# Mutating a minibinder against the flagellar protein FlgN

The target is the bacterial flagellar protein FlgN.

Target sequence: MKNQLRNFIEILKLELDDLQEDIHTLKKICDHKLKDGLITNYVHMENMALYENELHAINSFRDILNETTLEGFESLDKLMHHIDENFKIAMKSCGYAKAGHICIERKMLKVAKYVKGE

Starting binder sequence: KKKKKKSSKYVKKKKKKLIKLAEKLKKELLEAFDEDEIVEYFFEKIFEAVKRAKDLDEKEVQQFADSYMERLIYLFLN

The two are predicted to dock like this:
């Protein structure tokens, strides 16, 4: 049980790192498109703002994972519910990118399936 | 005053064309991806941009849609 919860958090953090790298790559592609004249400055600015909000959402979620004490959770499902509720509260309090939220939720469900039974 | 009235009518027509293009592109992405929630969110941003921007054109609406499609492919089809 404790090993499963610990593995869930550890693997989820790795998935968040991958998501952040993907968004940084998309930002670089966006910069190249502007330089090559394939998008306007306005389109570039709006896309960059979207990506930066998504990076902010990922960092907020990472903070929740780092602040969560694993002691006392009876199951992975209860841990996931706790994390998800805290993330929803954080997103309501601040402007955040909904697309980032959706991506994070998908990663959490994927990692949960993985640690439960590969 | 006539200049301003004519300019306002032109802007209204242009925005209607942009909204029709954005709706068409949204339908295309909804059919191509089983990601309704993300596609709806992205196109809410396009509709907001069309309403606010004085000089947005059809090329820029297409560039937004292409960027969103690219992102969907990159993040969900890796």
């Amino acid at each position: 049980m404790k090993n499963q919860l610990r593995n869930f958090i550890e693997i989820l953090k790795l998935e968040l790192d991958d998501l952040q790298e993907d968004i940084h790559t998309l930002k670089k592609i966006c910069d190249h498109k502007l330089k090559d004249g394939l998008i306007t400055n306005y389109v570039h600015m709006e896309n960059m703002a979207l990506y930066e909000n998504e990076l902010h959402a990922i960092n907020s979620f990472r903070d929740i994972l780092n602040e969560t004490t694993l002691e006392g959770f009876e199951s992975l499902d209860k841990l996931m519910h706790h994390i998800d509720e805290n993330f929803k509260i954080a997103m309501k309090s601040c402007g955040y990118a909904k697309a980032g939220h959706i991506c994070i939720e998908r990663k959490m469900l994927k990692v949960a399936k993985y640690v439960k039974g590969e | 005053k006539k200049k301003k009235k004519k300019s306002s009518k032109y802007v209204k027509k242009k925005k209607k064309k942009l909204i029709k293009l954005a709706e068409k592109l949204k339908k295309e992405l909804l059919e191509a991806f089983d990601e309704d929630e993300i596609v709806e969110y992205f196109f809410e941003k396009i509709f907001e941009a069309v309403k606010r921007a004085k000089d947005l054109d059809e090329k820029e609406v297409q560039q937004f849609a292409d960027s969103y499609m690219e992102r969907l492919i990159y993040l969900f089809l890796n």

Every structure and every verdict on binding here comes from a computed prediction, not a measurement.

## Side chains along binder helices 2 and 3

The first variant carries the binder mutations E37W, F64I and Y74N. Versus the starting design, it is predicted to be a far weaker binder. Originally, E37 lies against target K98 and I102 and forms a salt bridge with that lysine. On helix 3, F64 rests on target Y42, V43 and E46, while Y74 covers target D22, T25 and L26. The variant has no reliable bound structure. Losing a charge pair and two aromatic rings could explain this, but their effects cannot be separated.

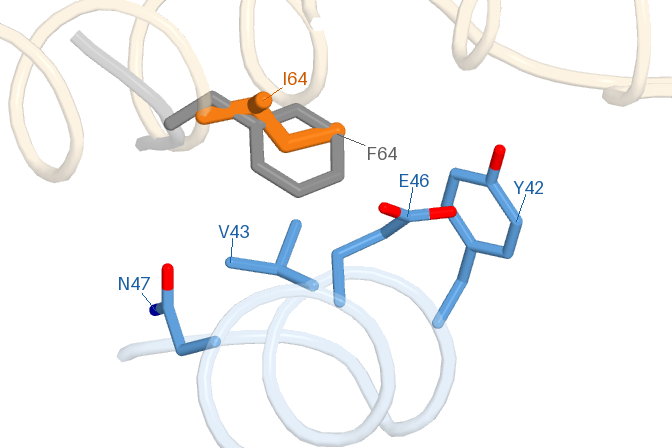
F64I beside target Y42, V43, E46 and N47, with the old side chain gray, the new one orange and the target's residues blue. Each close-up shows one of several predicted models, with close polar atoms joined by dashes; the text counts only contacts that most of the models share.

Next, the starting design receives E37D, Q63D and F76M. Think of this set as a large downgrade to predicted binding. Binder Q63 normally hydrogen-bonds to the backbone of target L38 and T40 and leans on target I39 and V43, while binder F76 meets target C103 and R106. Aspartate may be too short to replace either Q63 or E37, and it lacks glutamine's hydrogen-bond donor. With no dependable placement for the variant, these remain inferences.

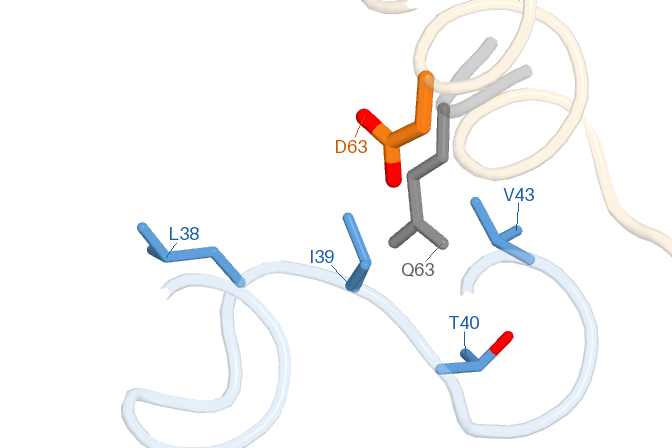
Q63D with target L38, I39, T40 and V43.

E70M changes a single residue on helix 3. The variant's modelled grip is about as tight as before, and the starting design stays in place. The glutamate's salt bridge to target K33 gives way to methionine packing against target L26 and I29. The new hydrophobic contact plausibly makes up for the lost charge pair.

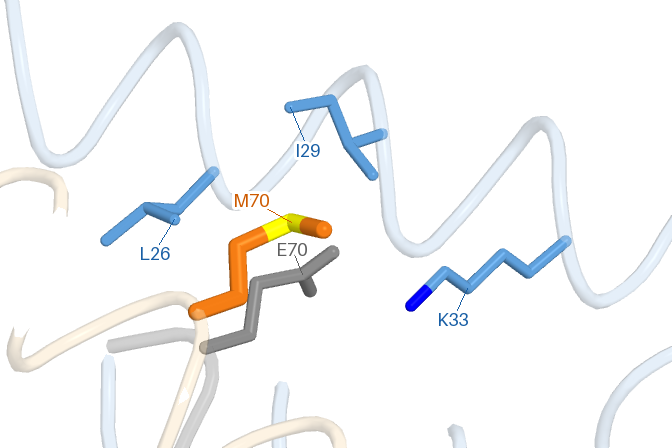
E70M with target L26, I29 and K33.

A49Y puts an aromatic ring on helix 2. Its expected effect on affinity is strongly detrimental. The alanine only grazes target Y42, and the tyrosine variant cannot be placed on the target with any certainty. There may be too little room here for a large, rigid ring.

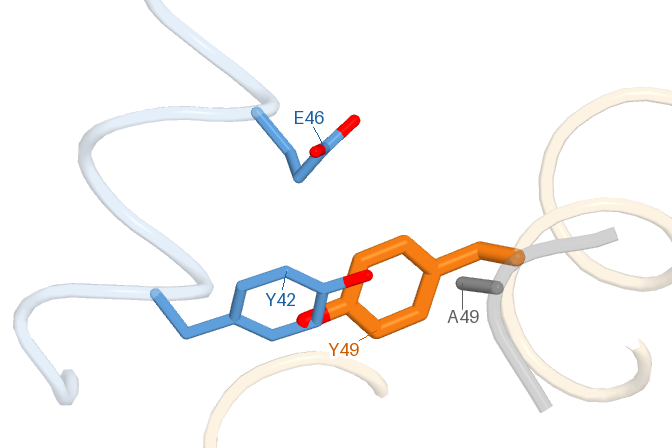
A49Y laid onto the earlier design's pose, with target Y42 and E46.

Y41I, F42V and Y74N replace three aromatic residues at once. Predicted affinity falls sharply relative to the best design so far, still the starting one. Binder Y41 and F42 both sit against target L50 and A99, and Y41 also reaches target K98. No trustworthy complex emerges for the variant. The smaller, beta-branched replacements may cover this patch poorly and weaken helix 2, although losing the Y74 ring could matter as much.

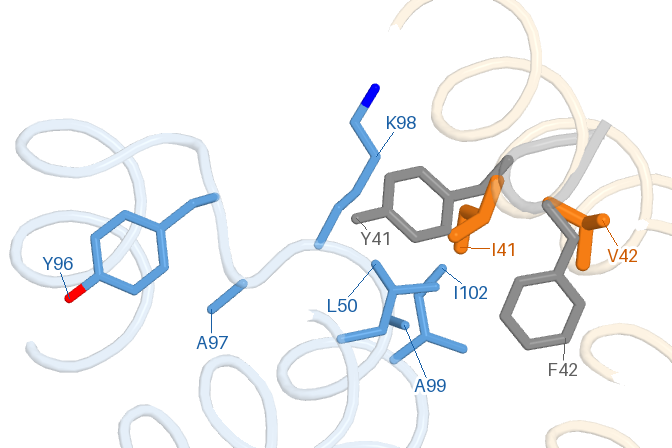
Y41I and F42V near target L50, Y96, K98, A99 and I102.

## Around the target's charged residues

E35Q removes a charge from the binder loop before helix 2. Versus the best design so far, this variant is predicted to bind about equally well, and it is not kept. The salt bridge to target R106 dwindles to a glancing contact. That pair apparently contributes little, as is common for salt bridges exposed to water.

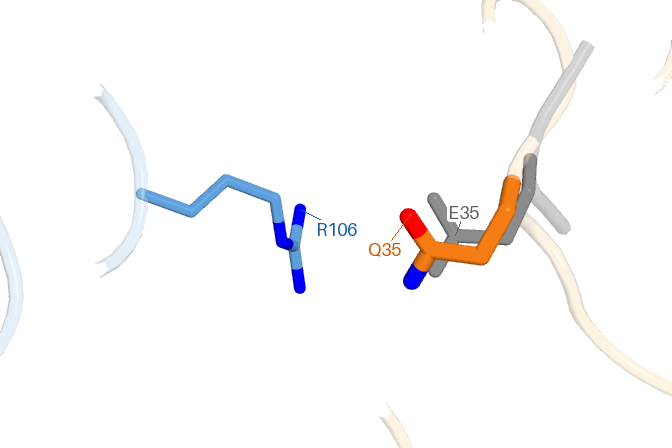
E35Q beside target R106.

Y41R introduces a positive charge on helix 2. Think of it as a downgrade to computed binding. The arginine lies along target K98 and I102, giving up the tyrosine's contacts with target L50 and A99. Its charge now sits close to that of target K98, and binder E37 loses both its packing and its salt bridge with this lysine. Repulsion and poorer hydrophobic coverage probably both contribute.

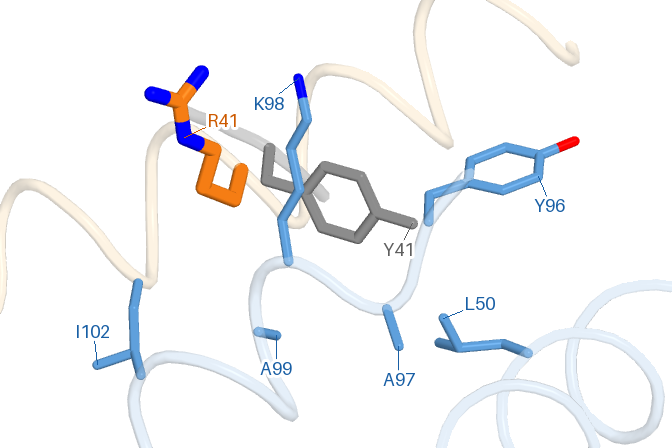
Y41R near target L50, K98, A99 and I102.

E60K, Y68V and R71H all fall on helix 3. The variant's predicted grip is looser than before. Binder K60 still rests on target T40 and V43 but lacks the glutamate's hydrogen bond to T40. V68 loses the tyrosine's faint contact with target N47 and L50. H71 stays against target L26 and Y51, with a hydrogen bond to target E54 replacing the salt bridge.

Nearby, binder Q63 loses its bond to the target T40 backbone, and binder F64 leaves target Y42 and V43. A new salt bridge from binder R52 to target E46, and packing of binder L75 against target C103, apparently fail to compensate. No one mutation can be singled out.

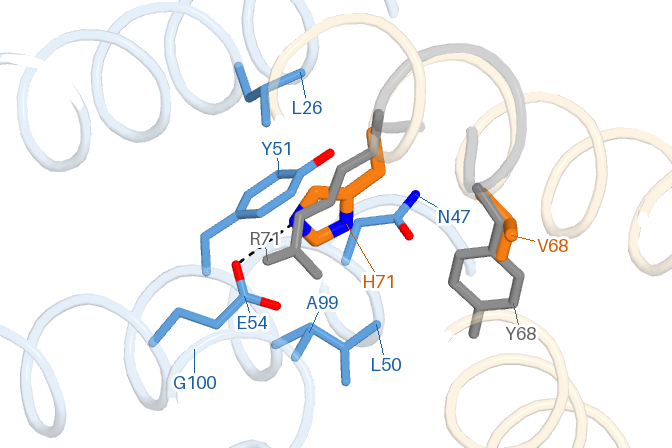
R71H and Y68V near target L26, N47, L50, Y51 and E54.

## Helix 2 and the surfaces it faces

The next variant combines Y41W, A49E and Y74G. The expected effect on affinity is severely detrimental, and its bound position is uncertain. Tryptophan enlarges the ring facing target L50, K98 and A99, and glutamate may bring a like charge near target E46. Glycine removes the side chain covering target D22, T25 and L26, and also tends to destabilize helices. Any of these could be responsible.

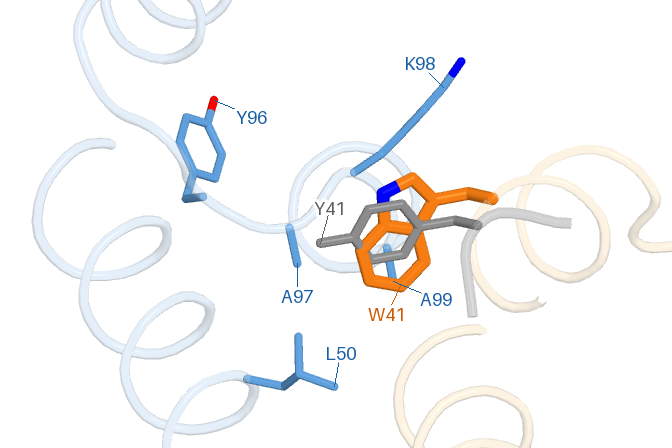
Y41W with target L50, Y96, A97, K98 and A99.

With A49L alone, predicted affinity is roughly maintained relative to the best design so far. Where alanine brushes target Y42, leucine reaches target E46, and binder A53 settles against target Y42. The position therefore accepts a medium-sized side chain, although the added contacts bring no clear benefit. The mutation is not carried forward.

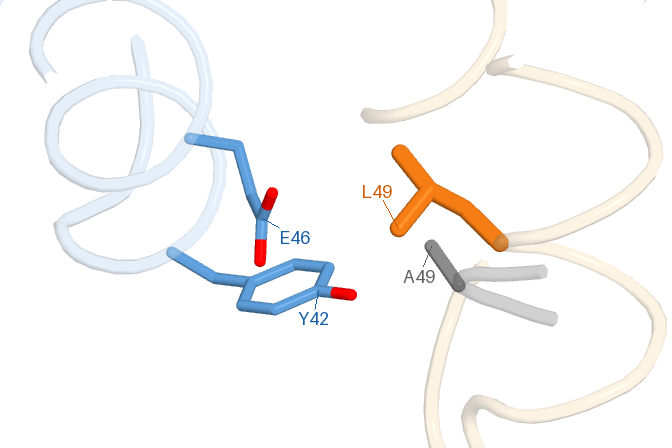
A49L with target Y42 and E46.

I38V shortens a side chain early in helix 2. Versus the best design so far, the variant is predicted to be about as good a binder. Valine preserves the contact with target I102, which may be why the change is tolerated. Binder R71 gains contact with target L50, and binder F76 with target I102, but the starting design remains the reference.

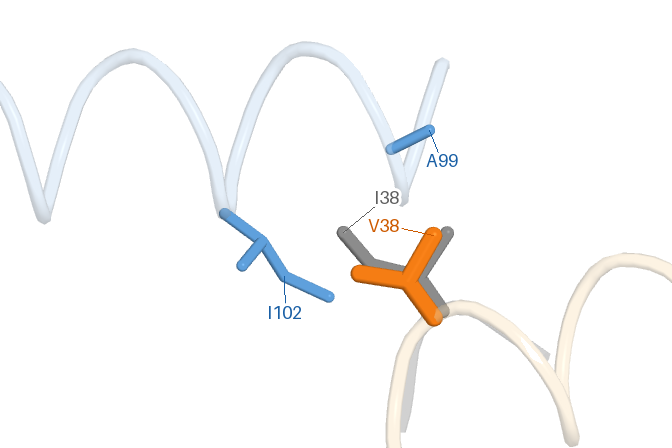
I38V with target A99 and I102.

## The patches around target T40 and I102

E60S places a small polar residue near the start of helix 3. The variant's modelled grip is far looser than before. Glutamate hydrogen-bonds to target T40 and lies against target T40 and V43, whereas the serine variant finds no convincing bound arrangement. The earlier lysine kept that packing in a variant that suffered less, which suggests that side-chain length matters here.

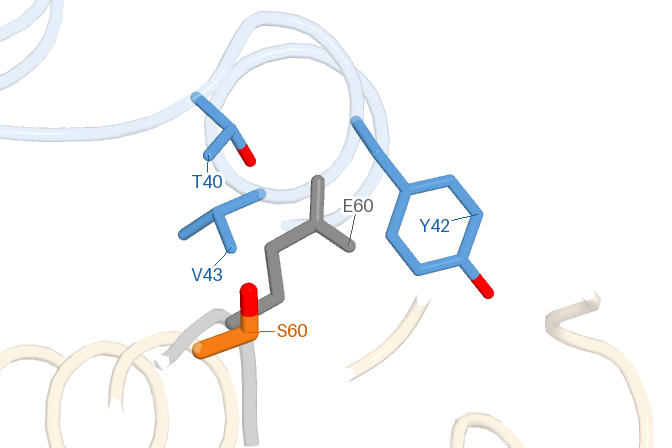
E60S with target T40, Y42 and V43.

I38R swaps a hydrophobic side chain for a long, charged one. Think of it as a major downgrade to predicted binding. Isoleucine sits against target I102, while the arginine's contacts cannot be reliably assigned. A positive charge probably suits this nonpolar patch poorly, especially with target R106 nearby.

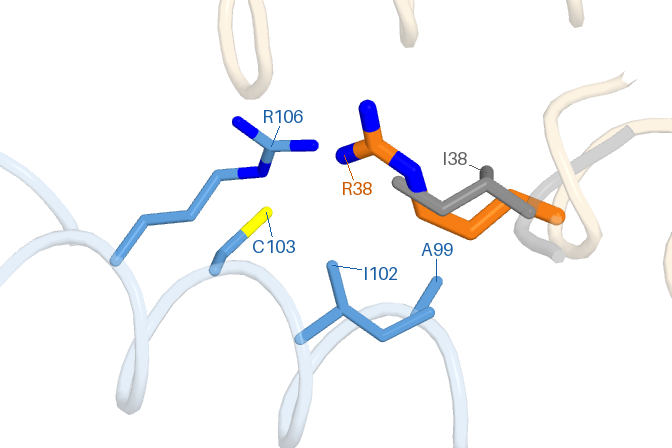
I38R with target A99, I102, C103 and R106.

I38L moves the branch point of the same side chain. The variant's predicted grip is tighter than before. Leucine keeps the contact with target I102 and adds target A99, suggesting that its shape fits the patch better. Elsewhere, binder L75 gains packing against target C103 and binder N78 hydrogen-bonds to target D22, while binder F76 comes away from target C103 and R106. This becomes the best design so far, and I38L is carried forward.

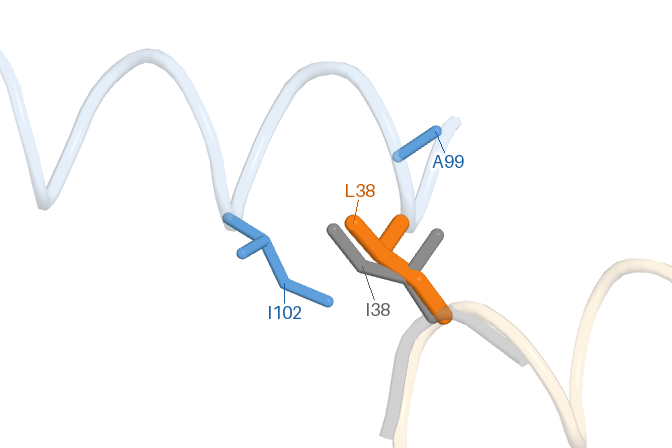
I38L with target A99 and I102.

## The target stretch from L38 to N47

Q63V is added to the I38L design. Its expected effect on affinity is strongly detrimental, and no well-defined complex is obtained. Valine's side chain cannot reproduce glutamine's hydrogen bonds to the backbone of target L38 and T40, and it has less reach toward target I39 and V43. A need for a long hydrogen-bond donor would also fit the earlier variant containing Q63D.

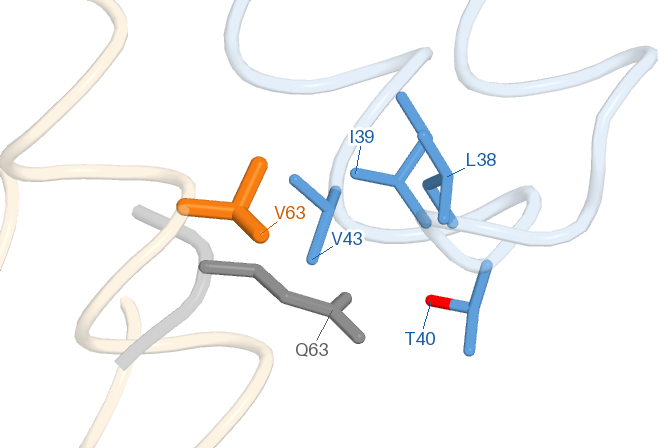
Q63V with target L38, I39, T40 and V43.

A49N, S67V and F76S are made together, again on the I38L design. Predicted affinity increases relative to that design. Binder N49 hydrogen-bonds to target Y42 and nestles against target Y42 and E46, where alanine made hardly any contact. V67 trades serine's hydrogen bond to target N47 for packing against the same residue. Binder position 76 has no persistent target contact before or after, and binder F42 loses its contact with target A99. The asparagine's polar fit is a plausible source of the gain, but no variant isolates it. All three mutations are kept.

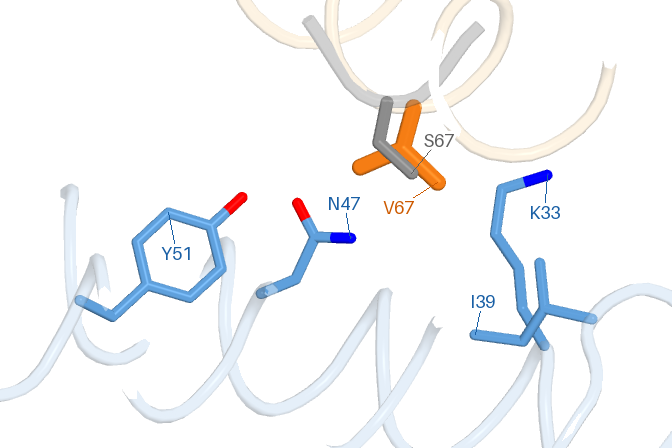
S67V with target K33, I39, N47 and Y51.

## The whole interface

The best design overall carries I38L, A49N, S67V and F76S. It is predicted to bind far better than the starting design, and its interface is modelled with confidence.

Final binder sequence: KKKKKKSSKYVKKKKKKLIKLAEKLKKELLEAFDEDELVEYFFEKIFENVKRAKDLDEKEVQQFADVYMERLIYLSLN

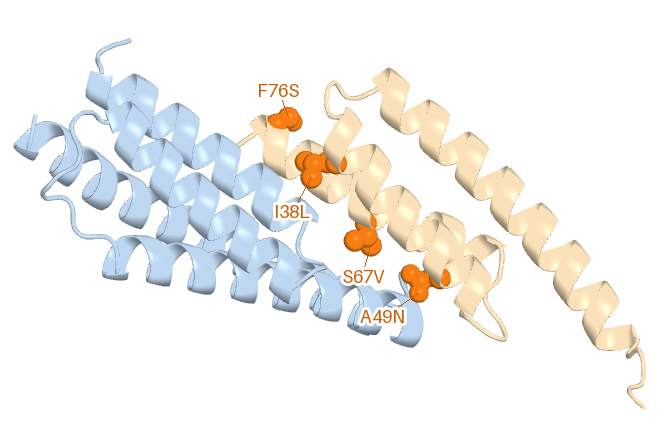
The final complex, with the target pale blue, the binder pale orange and the side chains that differ from the start shown as orange spheres.

On binder helix 2, the predictions favor hydrophobic cover for target A99 and I102. Leucine does best among the residues tried at position 38, and tyrosine is worth keeping at 41, where in the final design it also hydrogen-bonds to the target Y96 backbone. Position 49 suits a small or medium side chain, with asparagine favored in combination with binder V67 and S76.

On binder helix 3, they favor long polar side chains, E60 and Q63, against the target loop around T40. They also support retaining the rings of binder F64 and Y74 and the salt bridge from binder R71 to target E54, though these were changed only alongside other mutations. The charges at binder positions 35 and 70 each appear dispensable.

The changes to avoid, according to the predictions, are arginine at binder position 38 or 41, near the target's positive residues, a bulky ring at 49, and short side chains at 60 or 63.